Shaping a minibinder against the loops of CheD

A phenylalanine on a loop, with a methionine, an isoleucine and a leucine close by, marks the site studied here. The target is the probable chemoreceptor glutamine deamidase CheD from Bacteria candidate phyla, and the binder is a 64-residue minibinder.

Target sequence: MNNNISINTGEAATSKGSGVLETSGIGSCLVIILFDEKTNVGGMAHAMLPSRKSVANEQNMNKSAKYVDEAIDILVDDINKLGGDINNLKARIIGGAKMFKILSGDNRGIGFNNIEAAKKKLREVGIMIDSEDTGGTVGRIVKLDIKNGLIEVVKRM

Starting binder: NPYRHTEAQFDELFRMVPRMGVHALKYAANEFRALSFLAPEDNRPLIRELLRESEARLEEFARQ

Every structure and effect on binding below is a prediction model's informed guess, and none is measured.

The binder's second helix supplies most of the starting interface. Its Tyr27 lies against the target's Gly25, Ile26, Met99, Phe100 and Gly139, while its Phe37 and Leu38 meet the region around target Leu49. The first helix and the loop before it rest against target Ile102 and Leu103. Each variant is compared with the parent sequence, meaning the best design so far, and its swaps carry forward only if it improves on that parent.

Changing Glu31 to Phe, Ala34 to Tyr and Phe37 to Ile is expected to weaken binding. In the parent, these second-helix residues respectively hydrogen-bond to target Ser28, graze target Met48 and cover target Leu49. The variant cannot be placed reliably, so a lost hydrogen bond and crowding by the new rings are only plausible causes.

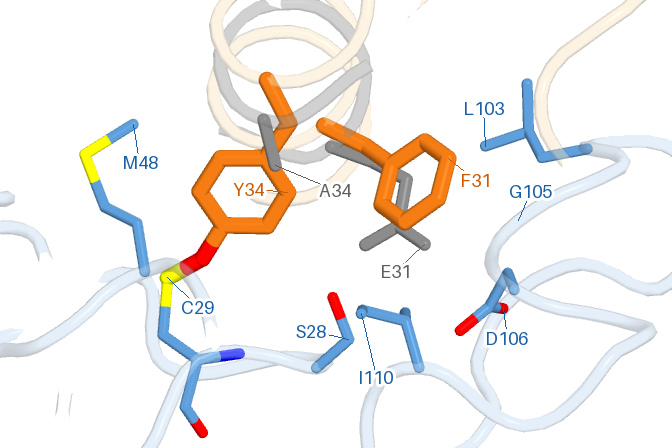
Glu31 to Phe and Ala34 to Tyr near target Ser28, Met48 and Leu103, with old side chains gray, new ones orange and target residues blue. Throughout, dashed lines are the polar contacts of just the one model drawn; the text goes by what most predictions agree on, which may be fewer bonds.

The variant with Gln9 to Phe, Phe32 to Pro and Leu38 to Phe should bind far less tightly than the parent sequence. The original residues touch the target's Ile102, Leu103 and Leu49, respectively. No trustworthy complex emerges. Proline lacks the backbone hydrogen that a helix needs and may disrupt the second helix, though the other swaps could contribute.

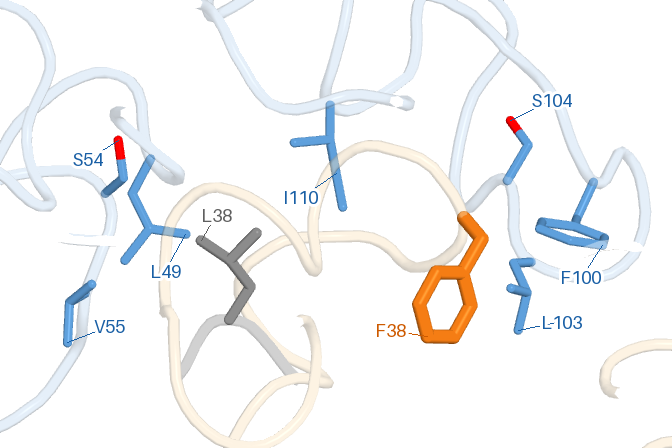
Leu38 to Phe, overlaid on the parent's pose, near target Leu49, Ser54 and Ile110.

Against the parent sequence, Phe32 to Glu with Leu35 to Ile is predicted to make a much poorer binder. Both original side chains lean on target Leu103, and Leu35 also reaches target Ile110. The new arrangement is uncertain, but a charge seems ill suited to this greasy surface, and isoleucine branches differently from leucine.

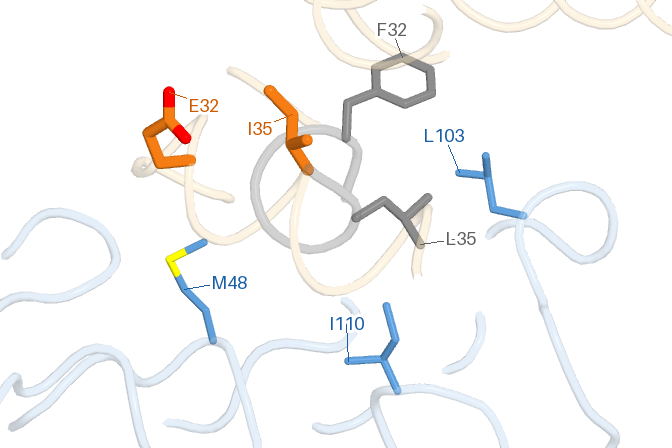
Leu35 to Ile and Phe32 to Glu, overlaid on the parent's pose, near target Met48, Leu103 and Ile110.

Under Tyr27 to Ser and Leu38 to Asn, the modelled interface becomes weaker. Small polar groups replace the ring beside target Met99 and the leucine among target Leu49, Ser54 and Ile110. Lost hydrophobic contact at either place could be responsible, but there is no dependable structure to check.

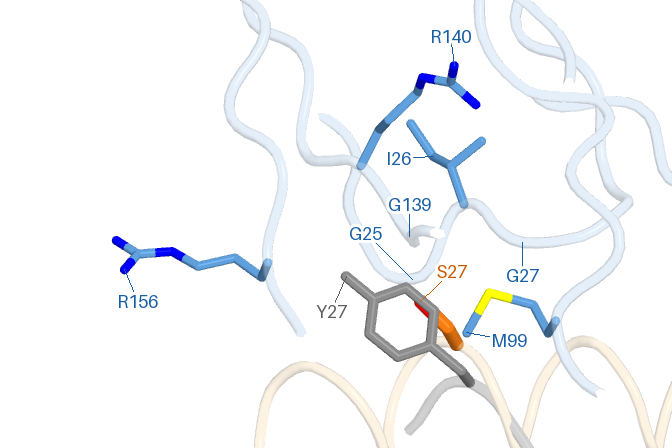
Tyr27 to Ser near target Gly25, Ile26, Met99 and Gly139.

Swapping Leu13 to Val and Ala34 to Trp is expected to weaken binding greatly. Leu13, on the first helix, meets target Ile102 and Leu103, while Ala34 just brushes target Met48, Leu49 and Ile110. The variant's placement is unresolved. Valine may fall short, and the space over the alanine may be too shallow for a ring.

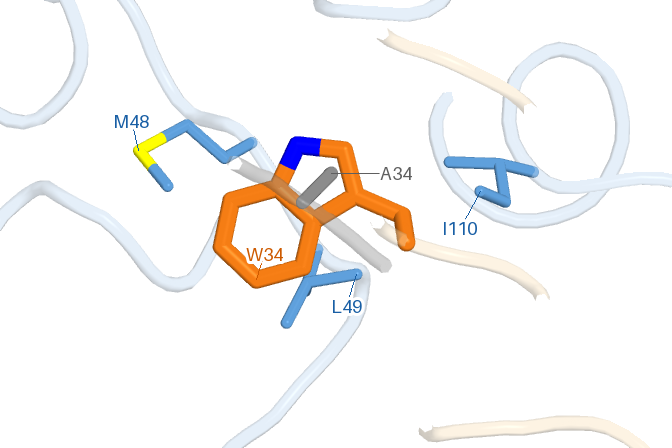
Ala34 to Trp near target Met48, Leu49 and Ile110.

The variant with Ala28 to Gly and Phe37 to Lys should bind less tightly than its parent. It gives up a methyl group against target Phe100 and a ring against target Met48, Leu49, Val55 and Lys66. Its own contacts are uncertain, but glycine can loosen a helix, and the new lysine may repel the target's.

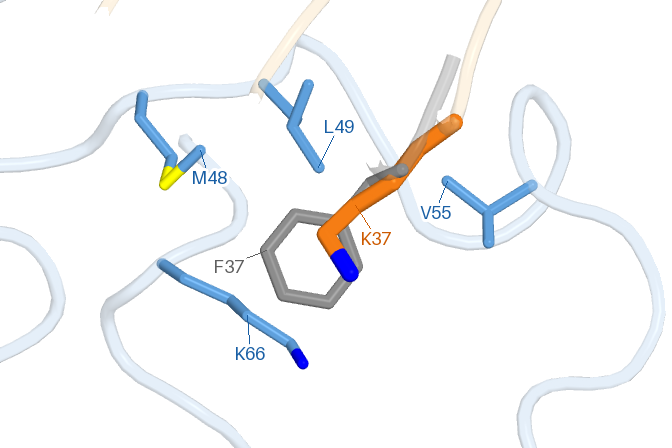
Phe37 to Lys near target Met48, Leu49, Val55 and Lys66.

Ala24 to Gln with Tyr27 to Ala is predicted to make a better binder than the parent sequence. Ala24 hardly reaches target Phe100, whereas the longer glutamine rests on target Met157. Ala27 keeps contact with target Gly25 and Met99. Elsewhere, binder Met20 gains target Phe100 and binder Phe32 leaves target Leu103. Removing the ring may let the helix settle differently, though neither swap is tested alone. Both carry forward.

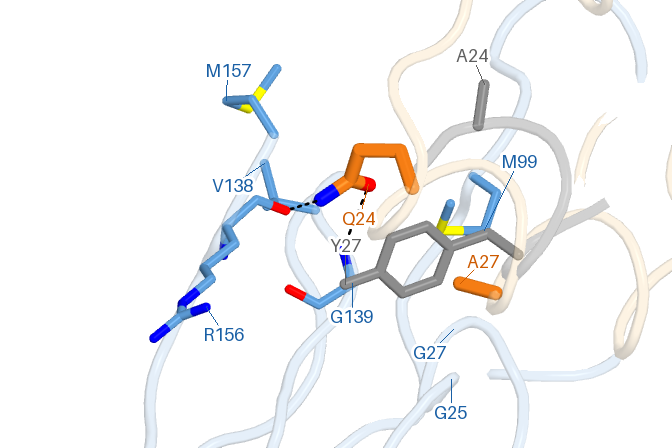
Tyr27 to Ala and Ala24 to Gln near target Gly25, Met99 and Met157.

Under Ala27 to Gly and Leu35 to Ala, the computed interface becomes far weaker. The swaps trim away carbon that touches target Gly25 and Met99 at one position and target Ile110 at the other. No convincing complex results, perhaps because thinner packing combines with a more flexible helix.

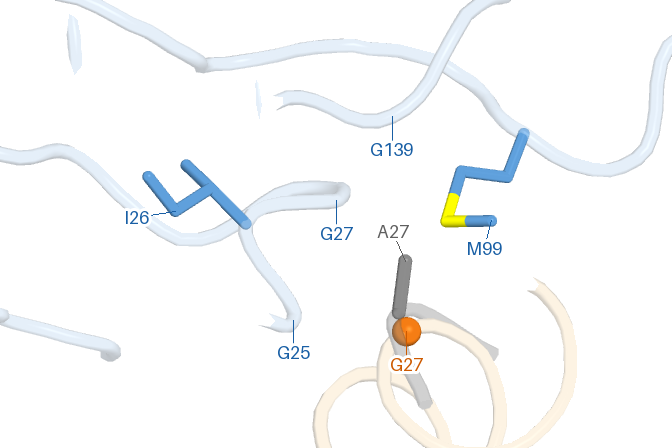
Ala27 to Gly near target Gly25, Ile26 and Met99.

Changing Tyr3 to Ala and Glu12 to Asp is expected to weaken binding. Tyr3, in the binder's opening loop, lies on target Ile110 and hydrogen-bonds to target Asn113, while Glu12 on the first helix touches target Ile102. Neither replacement holds a lasting contact, which suggests that these positions need reach.

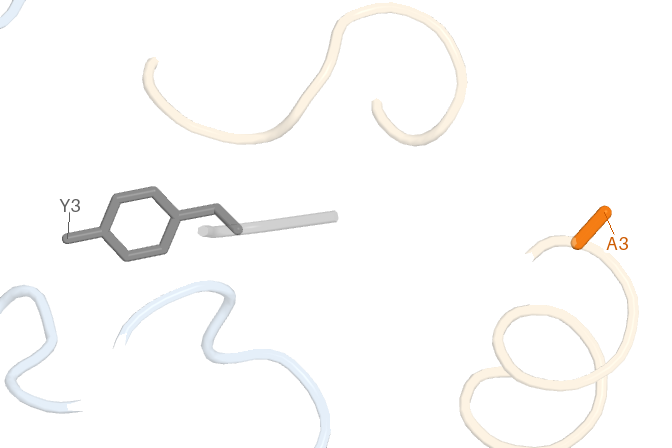
Tyr3 to Ala, with the old binder overlaid on the new pose and no target residue near enough to draw.

The variant with Ala28 to Leu and Leu38 to Pro should hold the target less tightly than its parent. Leu28 still meets target Phe100, but Pro38 keeps only target Leu49, losing Ser54 and Ile110. Binder Tyr3 also loses its hydrogen bond. These losses seem to outweigh gains elsewhere, such as binder Phe32 returning to target Leu103.

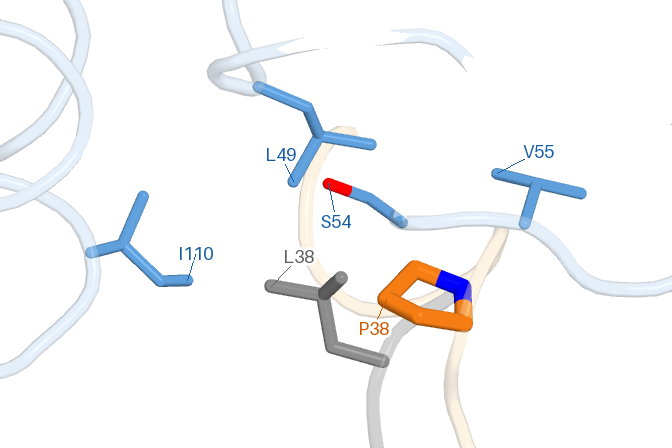
Leu38 to Pro near target Leu49, Ser54 and Ile110.

Against the parent sequence, Gln24 to Met with Phe37 to Tyr is predicted to give a better binder. Met24 keeps target Met157 and adds target Phe100, a natural partner for a flexible nonpolar chain. Tyr37 preserves the ring's contacts with target Met48, Leu49 and Val55, and also touches and hydrogen-bonds to target Lys66. Either swap could explain the gain, and both are kept.

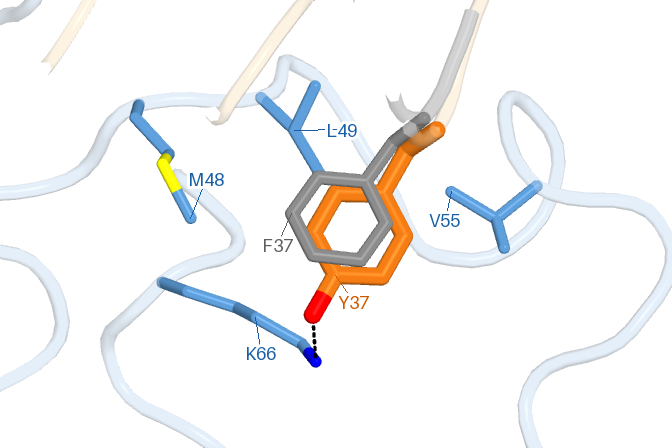
Phe37 to Tyr near target Met48, Leu49, Val55 and Lys66.

Under His5 to Gln, Ala27 to Val and Ala28 to Met, the modelled interface becomes stronger. In the opening loop, His5 hydrogen-bonds to the target backbone at Leu103 and Ser104. Gln5 does so at Ile102 and Ser104, and also bonds to that serine's side chain. Val27 adds target Ile26 to the alanine's contacts, and Met28 spans target Phe100 and Leu103. Together they appear to fill the interface more closely, and all three enter the parent sequence.

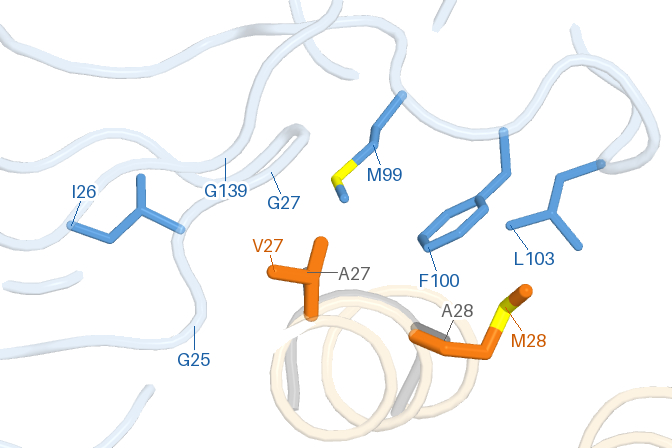
Ala27 to Val and Ala28 to Met near target Ile26, Met99, Phe100 and Leu103.

Swapping Tyr3 to Leu and Tyr37 to Gln is expected to weaken binding sharply. Tyr3 now lies against target Gly105 and Ile110, but leucine finds no stable partner. Gln37 retains target Leu49 and the hydrogen bond to target Lys66 while losing target Val55. That bond apparently cannot make up for removing both rings.

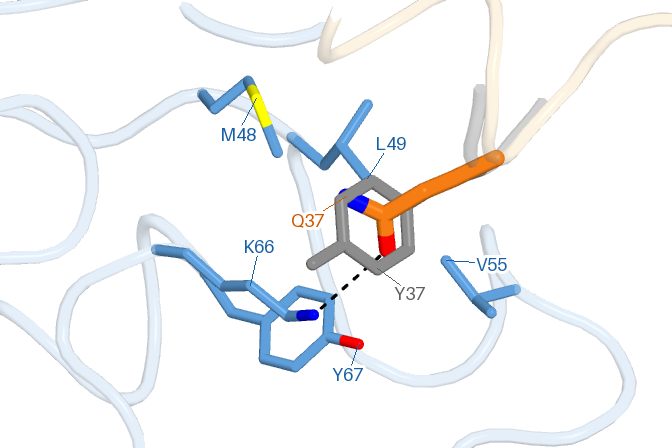
Tyr37 to Gln near target Leu49, Val55 and Lys66.

The variant with Pro2 to Ile, His23 to Asn and Tyr37 to Asp should bind less tightly than its parent. Ile2 loses the proline's backbone hydrogen bond with target Gly105, and Asn23 touches target Arg156 without the histidine's hydrogen bond. Asp37 forms a salt bridge with target Lys66 but leaves target Leu49, so the charge pairing seems insufficient to offset the losses.

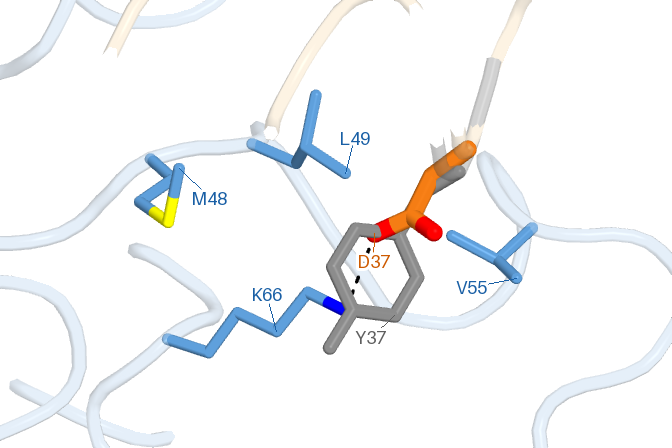
Tyr37 to Asp near target Leu49, Val55 and Lys66.

His23 to Asp with Met28 to Ile is predicted to leave the binder about unchanged. Asp23 only skims target Arg156 despite their opposite charges, and Ile28 keeps target Phe100 but loses Leu103. The contacts do not explain why these losses cost so little. The parent sequence stays.

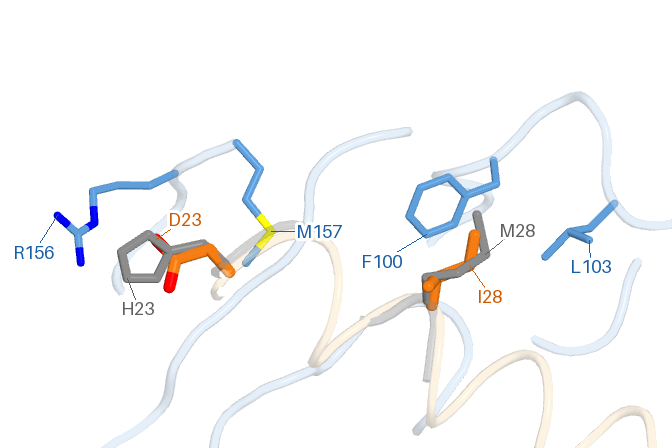
Met28 to Ile and His23 to Asp near target Phe100, Leu103 and Arg156.

Under Met28 to Val and Leu38 to Gln, the computed interface becomes much weaker. Val28 no longer reaches target Leu103, while Gln38 keeps the leucine's neighbours and adds a hydrogen bond to the backbone of target Ser54. The binder shifts, and its opening loop loses contacts with target Ile102, Leu103 and Ile110. Since Ile28 gives up the same contact as valine with little apparent cost, a polar amide in a greasy spot is a reasonable suspect, though unproven.

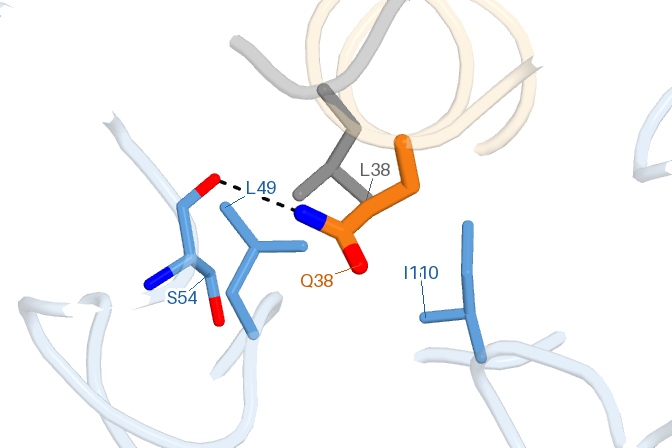
Leu38 to Gln near target Leu49, Ser54 and Ile110.

The best design overall carries Gln5, Met24, Val27, Met28 and Tyr37. It is predicted to bind far better than the starting design, and its interface is modelled with confidence.

Final binder: NPYRQTEAQFDELFRMVPRMGVHMLKVMANEFRALSYLAPEDNRPLIRELLRESEARLEEFARQ

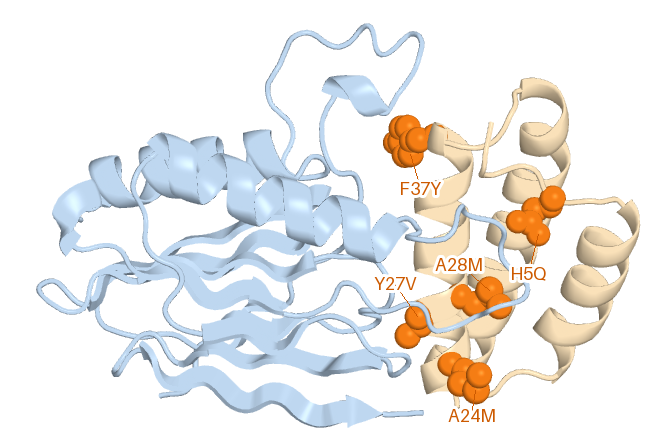
The final complex, with the target pale blue, the binder pale orange and side chains that differ from the start as orange spheres.

For this target, the predictions favor an intact second helix with a largely nonpolar face. On the binder, they favor methionine at 24 and 28 around target Phe100, with isoleucine apparently tolerated at 28, and a compact nonpolar residue such as valine at 27. Further along, they favor leucine at 35 and 38 against target Ile110, and an aromatic ring at 37, where tyrosine both covers target Leu49 and Val55 and bonds to target Lys66. Binder Pro2, Tyr3, Gln5 and Leu13 hold the target loop from Ile102 to Asp106, while binder Glu31 bonds to target Ser28.

Because the swaps come in groups, each preference is an inference. With that caution, the predictions argue against proline or glycine in the second helix, large rings at 34, shorter side chains at 3, 12 and 13, polar residues at 38, and trading the ring at 37 for a hydrogen bond or a charge.